Biochemist: A lone tryptophan sits in a loop at our site on the ATPase component of an ABC-type multidrug transport system from Paenibacillus. The binder is a 64-residue minibinder.

The target is: MDPIVRLDQVTKRYSRKTVLSSVSLDLRPGQTVLLQGANGSGKSTLIQLIGGWIPPTSGRRLIRERQPLRIGYMPDRFPRLKFTSGEYLMHMGQIQGLPKEGLRKTIRELHTLLNLPAADIPLREMSKGMLQKVNFMQAILAEPDLLLLDEPLSGLDAASVPLLIGTLLGLKQREVAIVISAHEPELLQGVADRVIHVANASLAEPFADNRQDHDREGYERQMRILCRLSVTENEIFAPAEPGILDASVHQGLTQLTIHEAHVDRLLLLILQNGGSIIEVSRRGA

The starting design, our first template, is: DELIEKAIDQVQQFLKENGLDKPGSIPTNVLQKMLVKIFKAVENGNVDSAKLEIEDFELEVRFR

Co-folded model of the target and the binder:
């Protein structure tokens, strides 16, 4: 597939500070890119360059030809207005040229999808987590081709995180390109096709370099196992267990990233040791 | 609110007249800033108009 947005050797400077130096990045339909890095590392600047809202100091931003590009943006701050979320979203849809006929239905569906319990509460009275939900809803309201999310999990309660992730997975299936900045990236690694570190005015993809000698078919050959273990990982797996590329634990669940050649063997090993399998999927799907 | 809808209609007409009504013509953050400015003008009351900046243009939106 052709990129919908490409940054070609882009530099961005403010006064004498170079925030990004000669960075290149291709974004493709259905691709989700997770940007990691410290606050002030240039993640928000990179998002703004991708969105085309600030010009590069040098280099180019190229967009796909002959097709309009609708960009959704979730900024890191959202104003506390007197209007309700429903009123705000209705007007945001109207100013973008969306027809009223379907807009009310879409807004109600979004409130249900993200479990926003009081759709008629003024924005100024909402908690930080509720405002983040409205901020996310306005970003996806017009069915974007490219979705740019600045710290989307910030302020969300634990119950709301799966709802946002589920929505992102659905958008990814509809070929939406997604760029996410996050300082807590572990919760988003299951959605991301690429993880890019933003530091020292540069972009790096560390895991791509780690496979140089035995480069496989990339993420297409990787599987994800979500499971619950009755014992610790060290009691089941050897320290460098063949086929396990990564392991993490979240809320009592174990997530394994594994090479597909080892799926059956590792599933059997988990089950033989009293574990239970919750999900097996191809990574990036 | 009827005042906000009237303001939005003026923005939409301006975009159409200037060939900016196609998807992707105006960045979403610019549209959001315009809407926020309209909302704040209505919330403050006693405002006949608000000035909006759209790329190289300045648009005056009238609430009456």
């Amino acid at each position: 597939m052709d990129p919908i947005v490409r940054l070609d050797q882009v530099t961005k400077r403010y006064s004498r500070k170079t925030v990004l130096s000669s960075v290149s990045l291709d974004l493709r339909p259905g691709q989700t890119v997770l940007l990691q890095g410290a606050n002030g590392s240039g993640k928000s600047t990179l998002i703004q360059l991708i969105g085309g809202w600030i010009p590069p100091t040098s280099g180019r931003r190229l967009i796909r030809e002959r097709q309009p590009l609708r960009i959704g943006y979730m900024p890191d701050r959202f104003p506390r207005l007197k209007f309700t979320s429903g009123e705000y979203l209705m007007h945001m849809g109207q100013i973008q040229g969306l027809p009223k006929e379907g807009l009310r239905k879409t807004i109600r569906e979004l409130h249900t999808l993200l479990n926003l319990p009081a759709a008629d509460i003024p924005l100024r009275e909402m908690s930080k987590g509720m405002l983040q939900k409205v901020n996310f809803m306005q970003a996806i309201l017009a069915e974007p081709d490219l979705l740019l999310l600045d710290e989307p999990l910030s302020g969300l309660d634990a119950a709301s995180v799966p709802l946002l992730i589920g929505t992102l997975l659905g958008l990814k299936q509809r070929e939406v390109a997604i760029v996410i900045s996050a300082h807590e990236p572990e919760l988003l690694q299951g959605v991301a096709d690429r993880v890019i570190h933003v530091a020292n005015a540069s972009l790096a993809e560390p895991f791509a370099d780690n496979r140089q000698d035995h480069d496989r078919e990339g993420y297409e050959r990787q599987m994800r196992i979500l499971c619950r273990l009755s014992v610790t990982e060290n009691e089941i797996f050897a320290p460098a267990e063949p086929g396990i590329l990564d392991a993490s634990v979240h809320q009592g669940l174990t997530q394994l990233t594994i090479h597909e050649a080892h799926v059956d063997r590792l599933l059997l090993l988990i089950l033989q040791n009293g574990g239970s399998i919750i999900e097996v999927s191809r990574r990036g799907a | 609110d009827e005042l906000i809808e009237k303001a939005i209609d003026q923005v939409q007409q301006f975009l159409k007249e200037n060939g900016l009504d196609k998807p992707g013509s105006i960045p979403t953050n610019v549209l959001q800033k315009m809407l926020v400015k309209i909302f704040k003008a209505v919330e403050n009351g006693n405002v006949d108009s608000a000035k909006l900046e759209i790329e190289d243009f300045e648009l005056e939106v009238r609430f009456r």

Structural biologist: Every structure and binding effect we discuss is computed, not measured. Two binder helices and the loop between them meet the target. Each design edits the template, meaning the best design so far.

Biochemist: What does Q32L do? In the binder's helix 2, Q32 hydrogen-bonds to target Y88 and rests against M92.

Structural biologist: It is predicted to weaken binding. No reliable pose emerges, but leucine cannot make that hydrogen bond, which may be the cost.

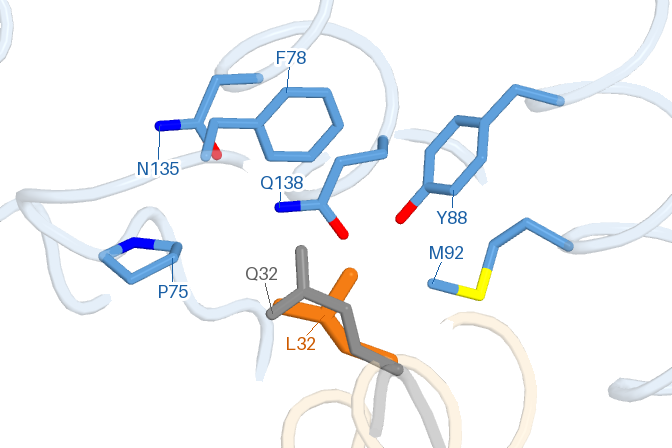
Q32L near target Y88, M92 and Q138, with the old side chain gray, the new one orange and target residues blue. Here and below, any dashes link polar atoms that lie close in one sampled model; some don't hold up in repeat predictions, and the text doesn't count them.

Biochemist: And Q32F with L35F? Nearby on helix 2, L35 touches target Y88, H91 and M92.

Structural biologist: That is a poorer predicted binder, with uncertain placement. Two rings might crowd the target helix, though I cannot separate their effects.

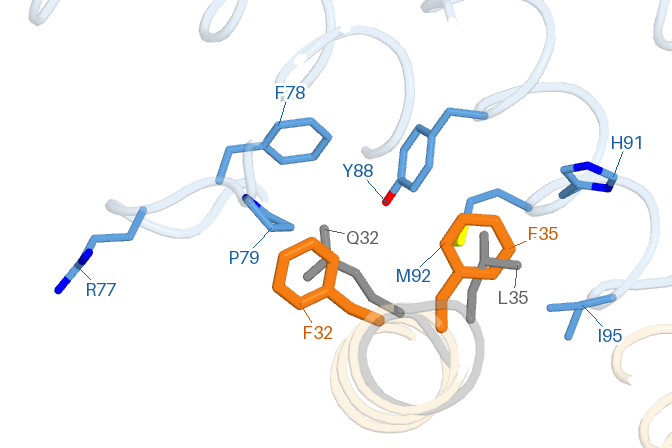
Q32F and L35F beside target Y88, H91 and M92.

Biochemist: What about P27I with T28W? The binder's loop residue P27 lies against the target tryptophan, W53, while T28 in helix 2 only grazes target I71, G72, Y73 and their surroundings.

Structural biologist: By the model, it is less likely to bind. Its contacts are unresolved; lost proline rigidity or added bulk could be responsible.

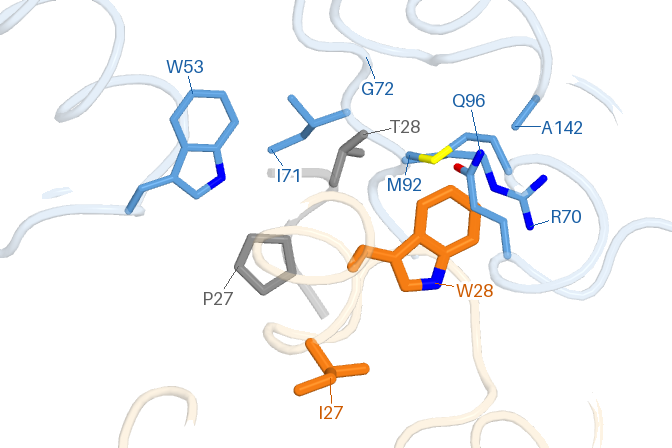
T28W and P27I overlaid on the template's pose, near target W53, I71 and M92.

Biochemist: Take I4Y with G24F. I4 in helix 1 meets target F83 and H91, and G24 in the loop brushes target L69.

Structural biologist: Predicted binding weakens, and the pose is unsettled. Tyrosine may be too large, or the loop may need glycine's flexibility.

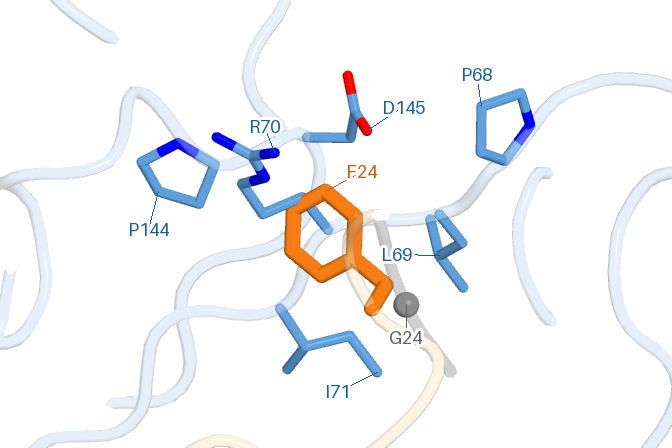
G24F overlaid on the template's pose, near target P68, L69 and R70.

Biochemist: How about L35A with F39A? L35 sits against the target helix, and F39, also in helix 2, touches target F83.

Structural biologist: The pair is predicted to weaken binding. There is no dependable structure, but alanines would plausibly bury much less hydrophobic surface.

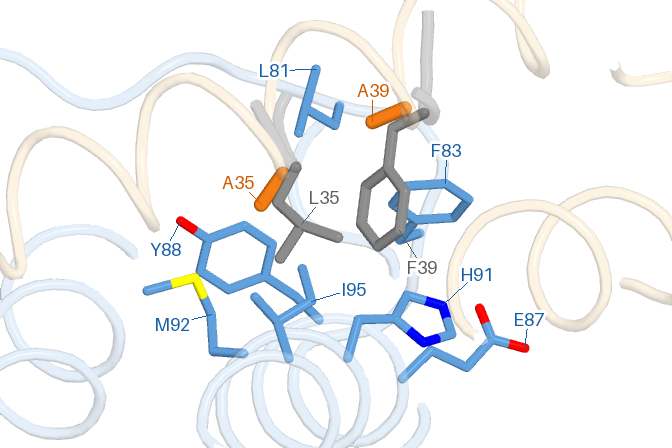
L35A and F39A facing target F83, Y88, H91 and M92.

Biochemist: And P23V, N29H and L35K together? In the loop, P23 contacts target P68 and R70; in helix 2, N29 contacts target Y73.

Structural biologist: This is a far poorer predicted binder, without a clear pose. I suspect the charge in L35's largely nonpolar seat, but that edit is not isolated.

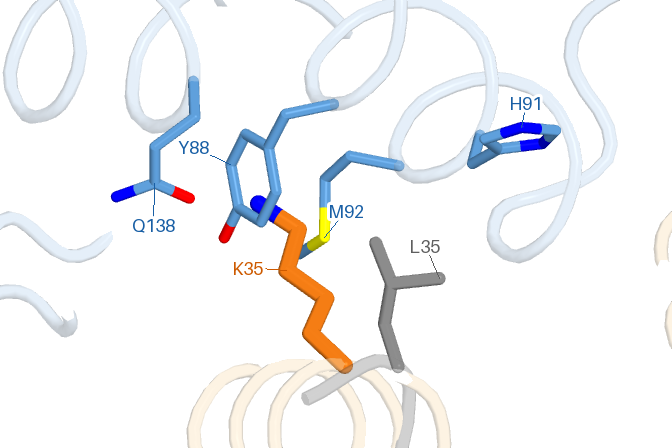
L35K overlaid on the template's pose, among target Y88, H91 and M92.

Biochemist: What does P23I do alone, at that spot beside target P68 and R70?

Structural biologist: It is predicted to strengthen binding greatly, and this design becomes the template. I23 touches target R70 and G97. Binder Q12 gains a hydrogen bond to the target's I95 backbone. Binder Q32 trades its bond to target Y88 for one to the Y73 backbone and reaches Q138, while binder V11 and V36 lose some packing. The loop edit may let the whole binder settle differently.

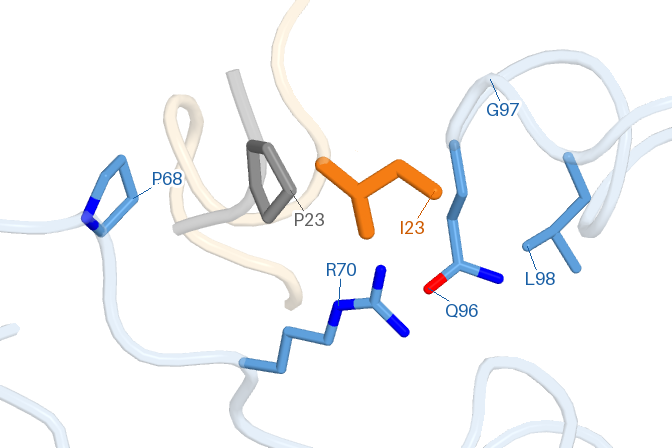
P23I near target P68, R70 and G97.

Biochemist: How do Q12R and I26V fare? Q12 in helix 1 hydrogen-bonds to the target backbone at Q94 and I95; I26 in the loop has no lasting target contact.

Structural biologist: They give a better predicted binder, and both enter the template. R12 keeps the bond to target I95 and also lies against it. Binder V11 regains I95, while I23 loses target G97. Arginine's long chain probably adds packing, though V26 could help indirectly.

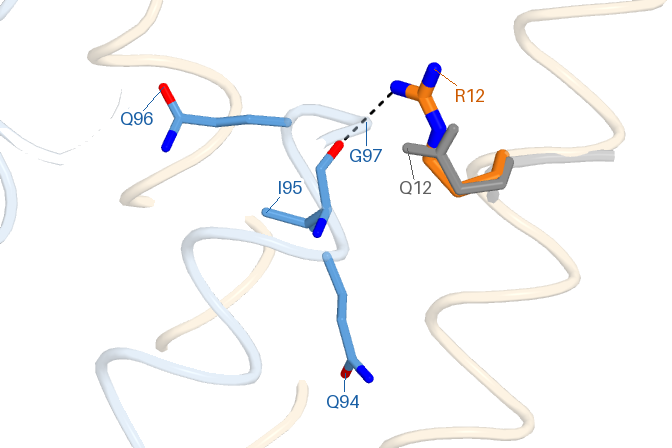
Q12R beside target Q94, I95 and G97.

Biochemist: Then R12T with P27Y, at the contacts with target I95 and W53?

Structural biologist: The model makes that much less likely to bind and cannot place it reliably. Threonine may fall short of the target backbone, and the loop may miss its proline.

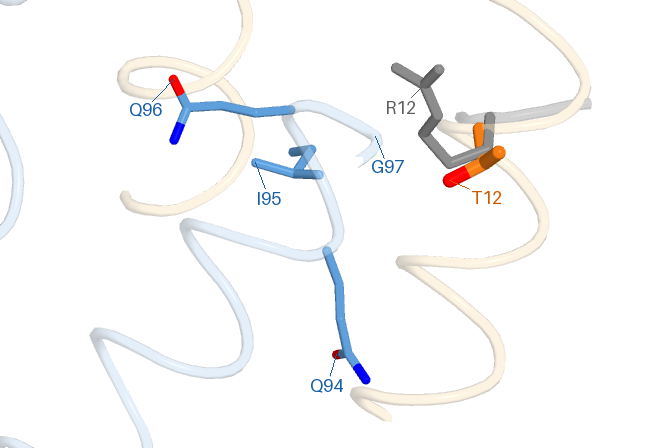
R12T overlaid on the template's pose, near target Q94, I95 and G97.

Biochemist: Consider I4V, I23P and L31Y. I4 touches target F83 and H91, I23 touches R70, and L31 in helix 2 touches I95 and Q96.

Structural biologist: Together they are predicted to strengthen binding, so all three join the template. Each position keeps those partners. Binder D1 gains a backbone hydrogen bond to target H91, and binder R12 and M34 reach target G97 and I95, respectively; binder K22 leaves target P68. Tyrosine may cover the target helix better, but no single edit earns the credit. The contacts do not explain why proline is acceptable again.

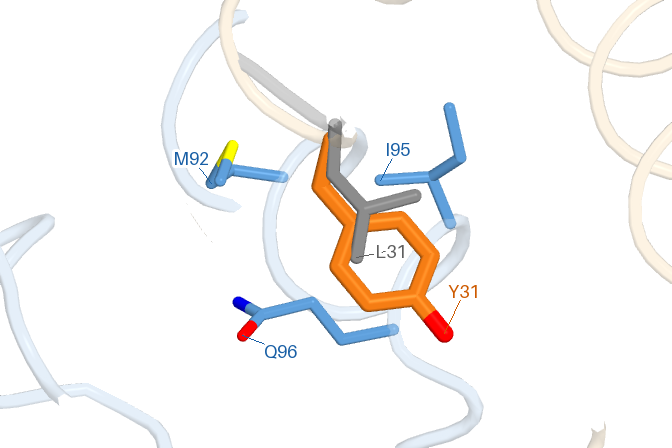
L31Y against target M92, I95 and Q96.

Biochemist: What does Q32L do on this template? Q32 now hydrogen-bonds to target Q138 and the Y73 backbone, and nestles against M92 and Q138.

Structural biologist: Predicted binding weakens sharply. L32 touches only target P75, and binder N29 loses a hydrogen bond to target W53. Leucine probably leaves the pocket's polar groups unsatisfied.

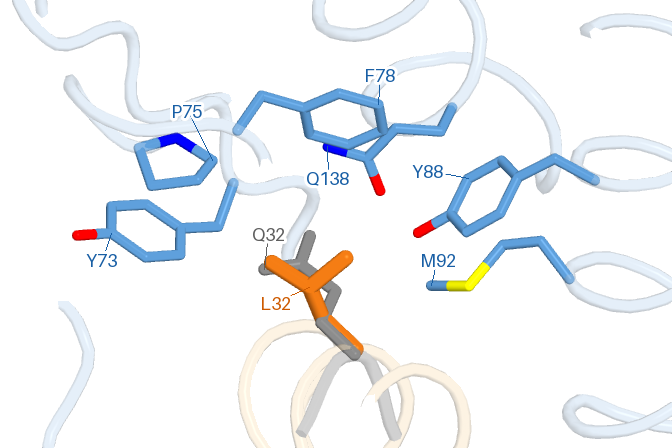
Q32L among target Y73, P75, M92 and Q138.

Biochemist: And Q32L combined with N29R and V36E? N29 lies against target W53 and Y73, bonding to W53, and V36 in helix 2 touches target P79.

Structural biologist: That is a much poorer predicted binder. R29 and E36 keep their neighbors, and L32 meets target P75, M92 and Q138. Yet the hydrogen bonds from positions 29 and 32 are gone, suggesting that packing cannot replace them.

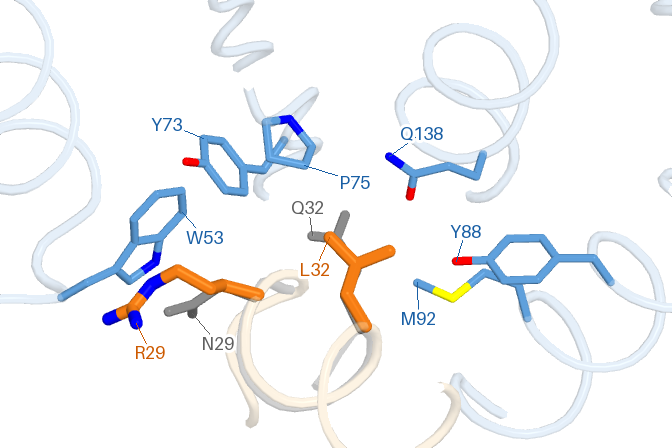
Q32L and N29R near target W53, Y73 and Q138.

Biochemist: What about T28I, Q32M and F39W? Alongside Q32's bonds, T28 now hydrogen-bonds to the target's I71 backbone and touches Y73. F39 sits among target L81, F83, Y88 and H91.

Structural biologist: By the model, this design is less likely to bind. W39 adds target L123 and a hydrogen bond to H91. I28 and M32 both touch target M92 but lose their predecessors' hydrogen bonds, which may outweigh any gain.

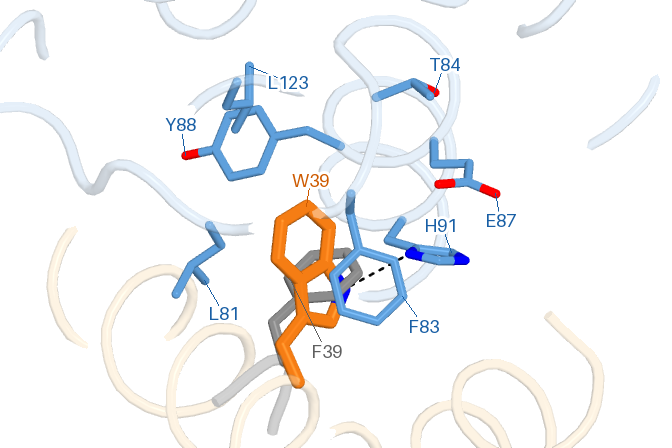
F39W among target F83, Y88, H91 and L123.

Biochemist: How about T28A, N29R and V36E, at those contacts with target I71, Y73, W53 and P79?

Structural biologist: They are predicted to weaken binding. R29 and E36 retain their packing, but A28 scarcely reaches the target. Losing the bonds to target I71 and W53 is a likely cause. The drop is smaller than when Q32L accompanies N29R and V36E.

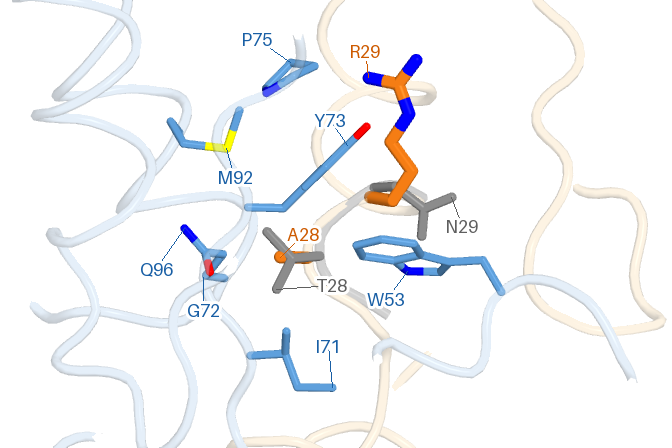
N29R and T28A near target W53, I71 and Y73.

Biochemist: And just N29R with Q32L, the two amides that bond to target W53, Y73 and Q138?

Structural biologist: That design is far less likely to bind, by the model. R29 still lies against target W53 and Y73, while L32 meets only P75. Q32L alone causes a large drop too, so it could account for this one.

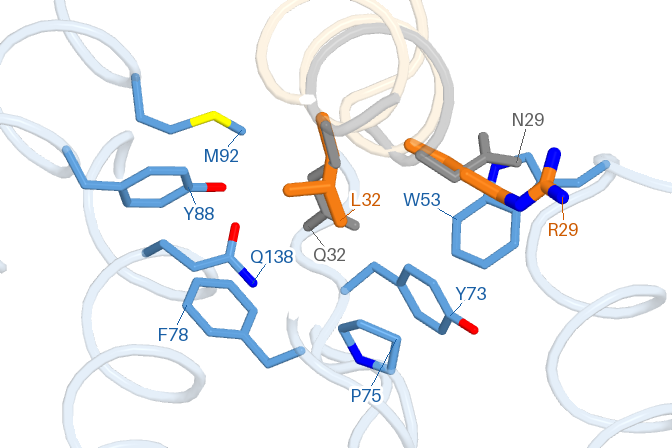
Q32L and N29R beside target W53, Y73, P75 and Q138.

Biochemist: Which design comes out best overall?

Structural biologist: The template carrying I4V, Q12R, I26V and L31Y, with proline restored at 23. It is a far better predicted binder than the start, and its interface is modelled with confidence.

Its sequence is: DELVEKAIDQVRQFLKENGLDKPGSVPTNVYQKMLVKIFKAVENGNVDSAKLEIEDFELEVRFR

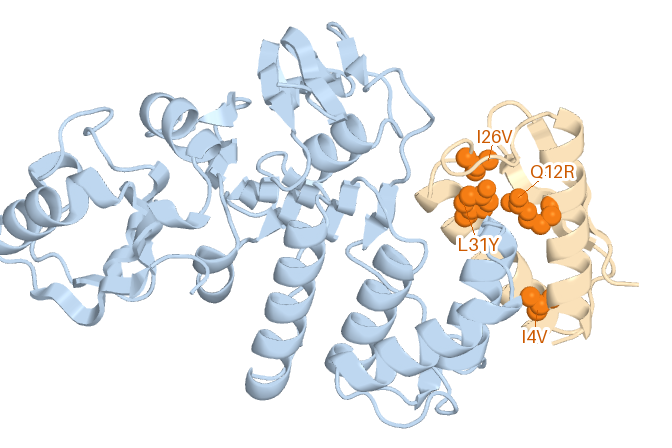
The final complex, with the target pale blue, the binder pale orange and side chains that differ from the start as orange spheres.

Biochemist: So what does this target want from a binder?

Structural biologist: The predictions favor a hydrophobic face with well-placed polar anchors. Binder V4, I8, V11, Y31, M34, L35 and F39 cover the target patch formed by F83, Y88, H91, M92 and I95. Binder E5 and E43 form salt bridges to target K100 and R124, though no edit tests them.

The clearest preference is glutamine at binder position 32, bonding to target Q138 and the Y73 backbone. Evidence from combined edits also favors small hydrogen-bonding side chains at 28 and 29, a long donor such as arginine at 12, and proline at 27 against target W53. Isoleucine at 23 helps the starting design greatly, but the best design does without it.

The predictions argue against a nonpolar residue at 32 and, less certainly, against a charge at 35, trimming 35 and 39 to alanine, or large rings in and beside the binder's loop.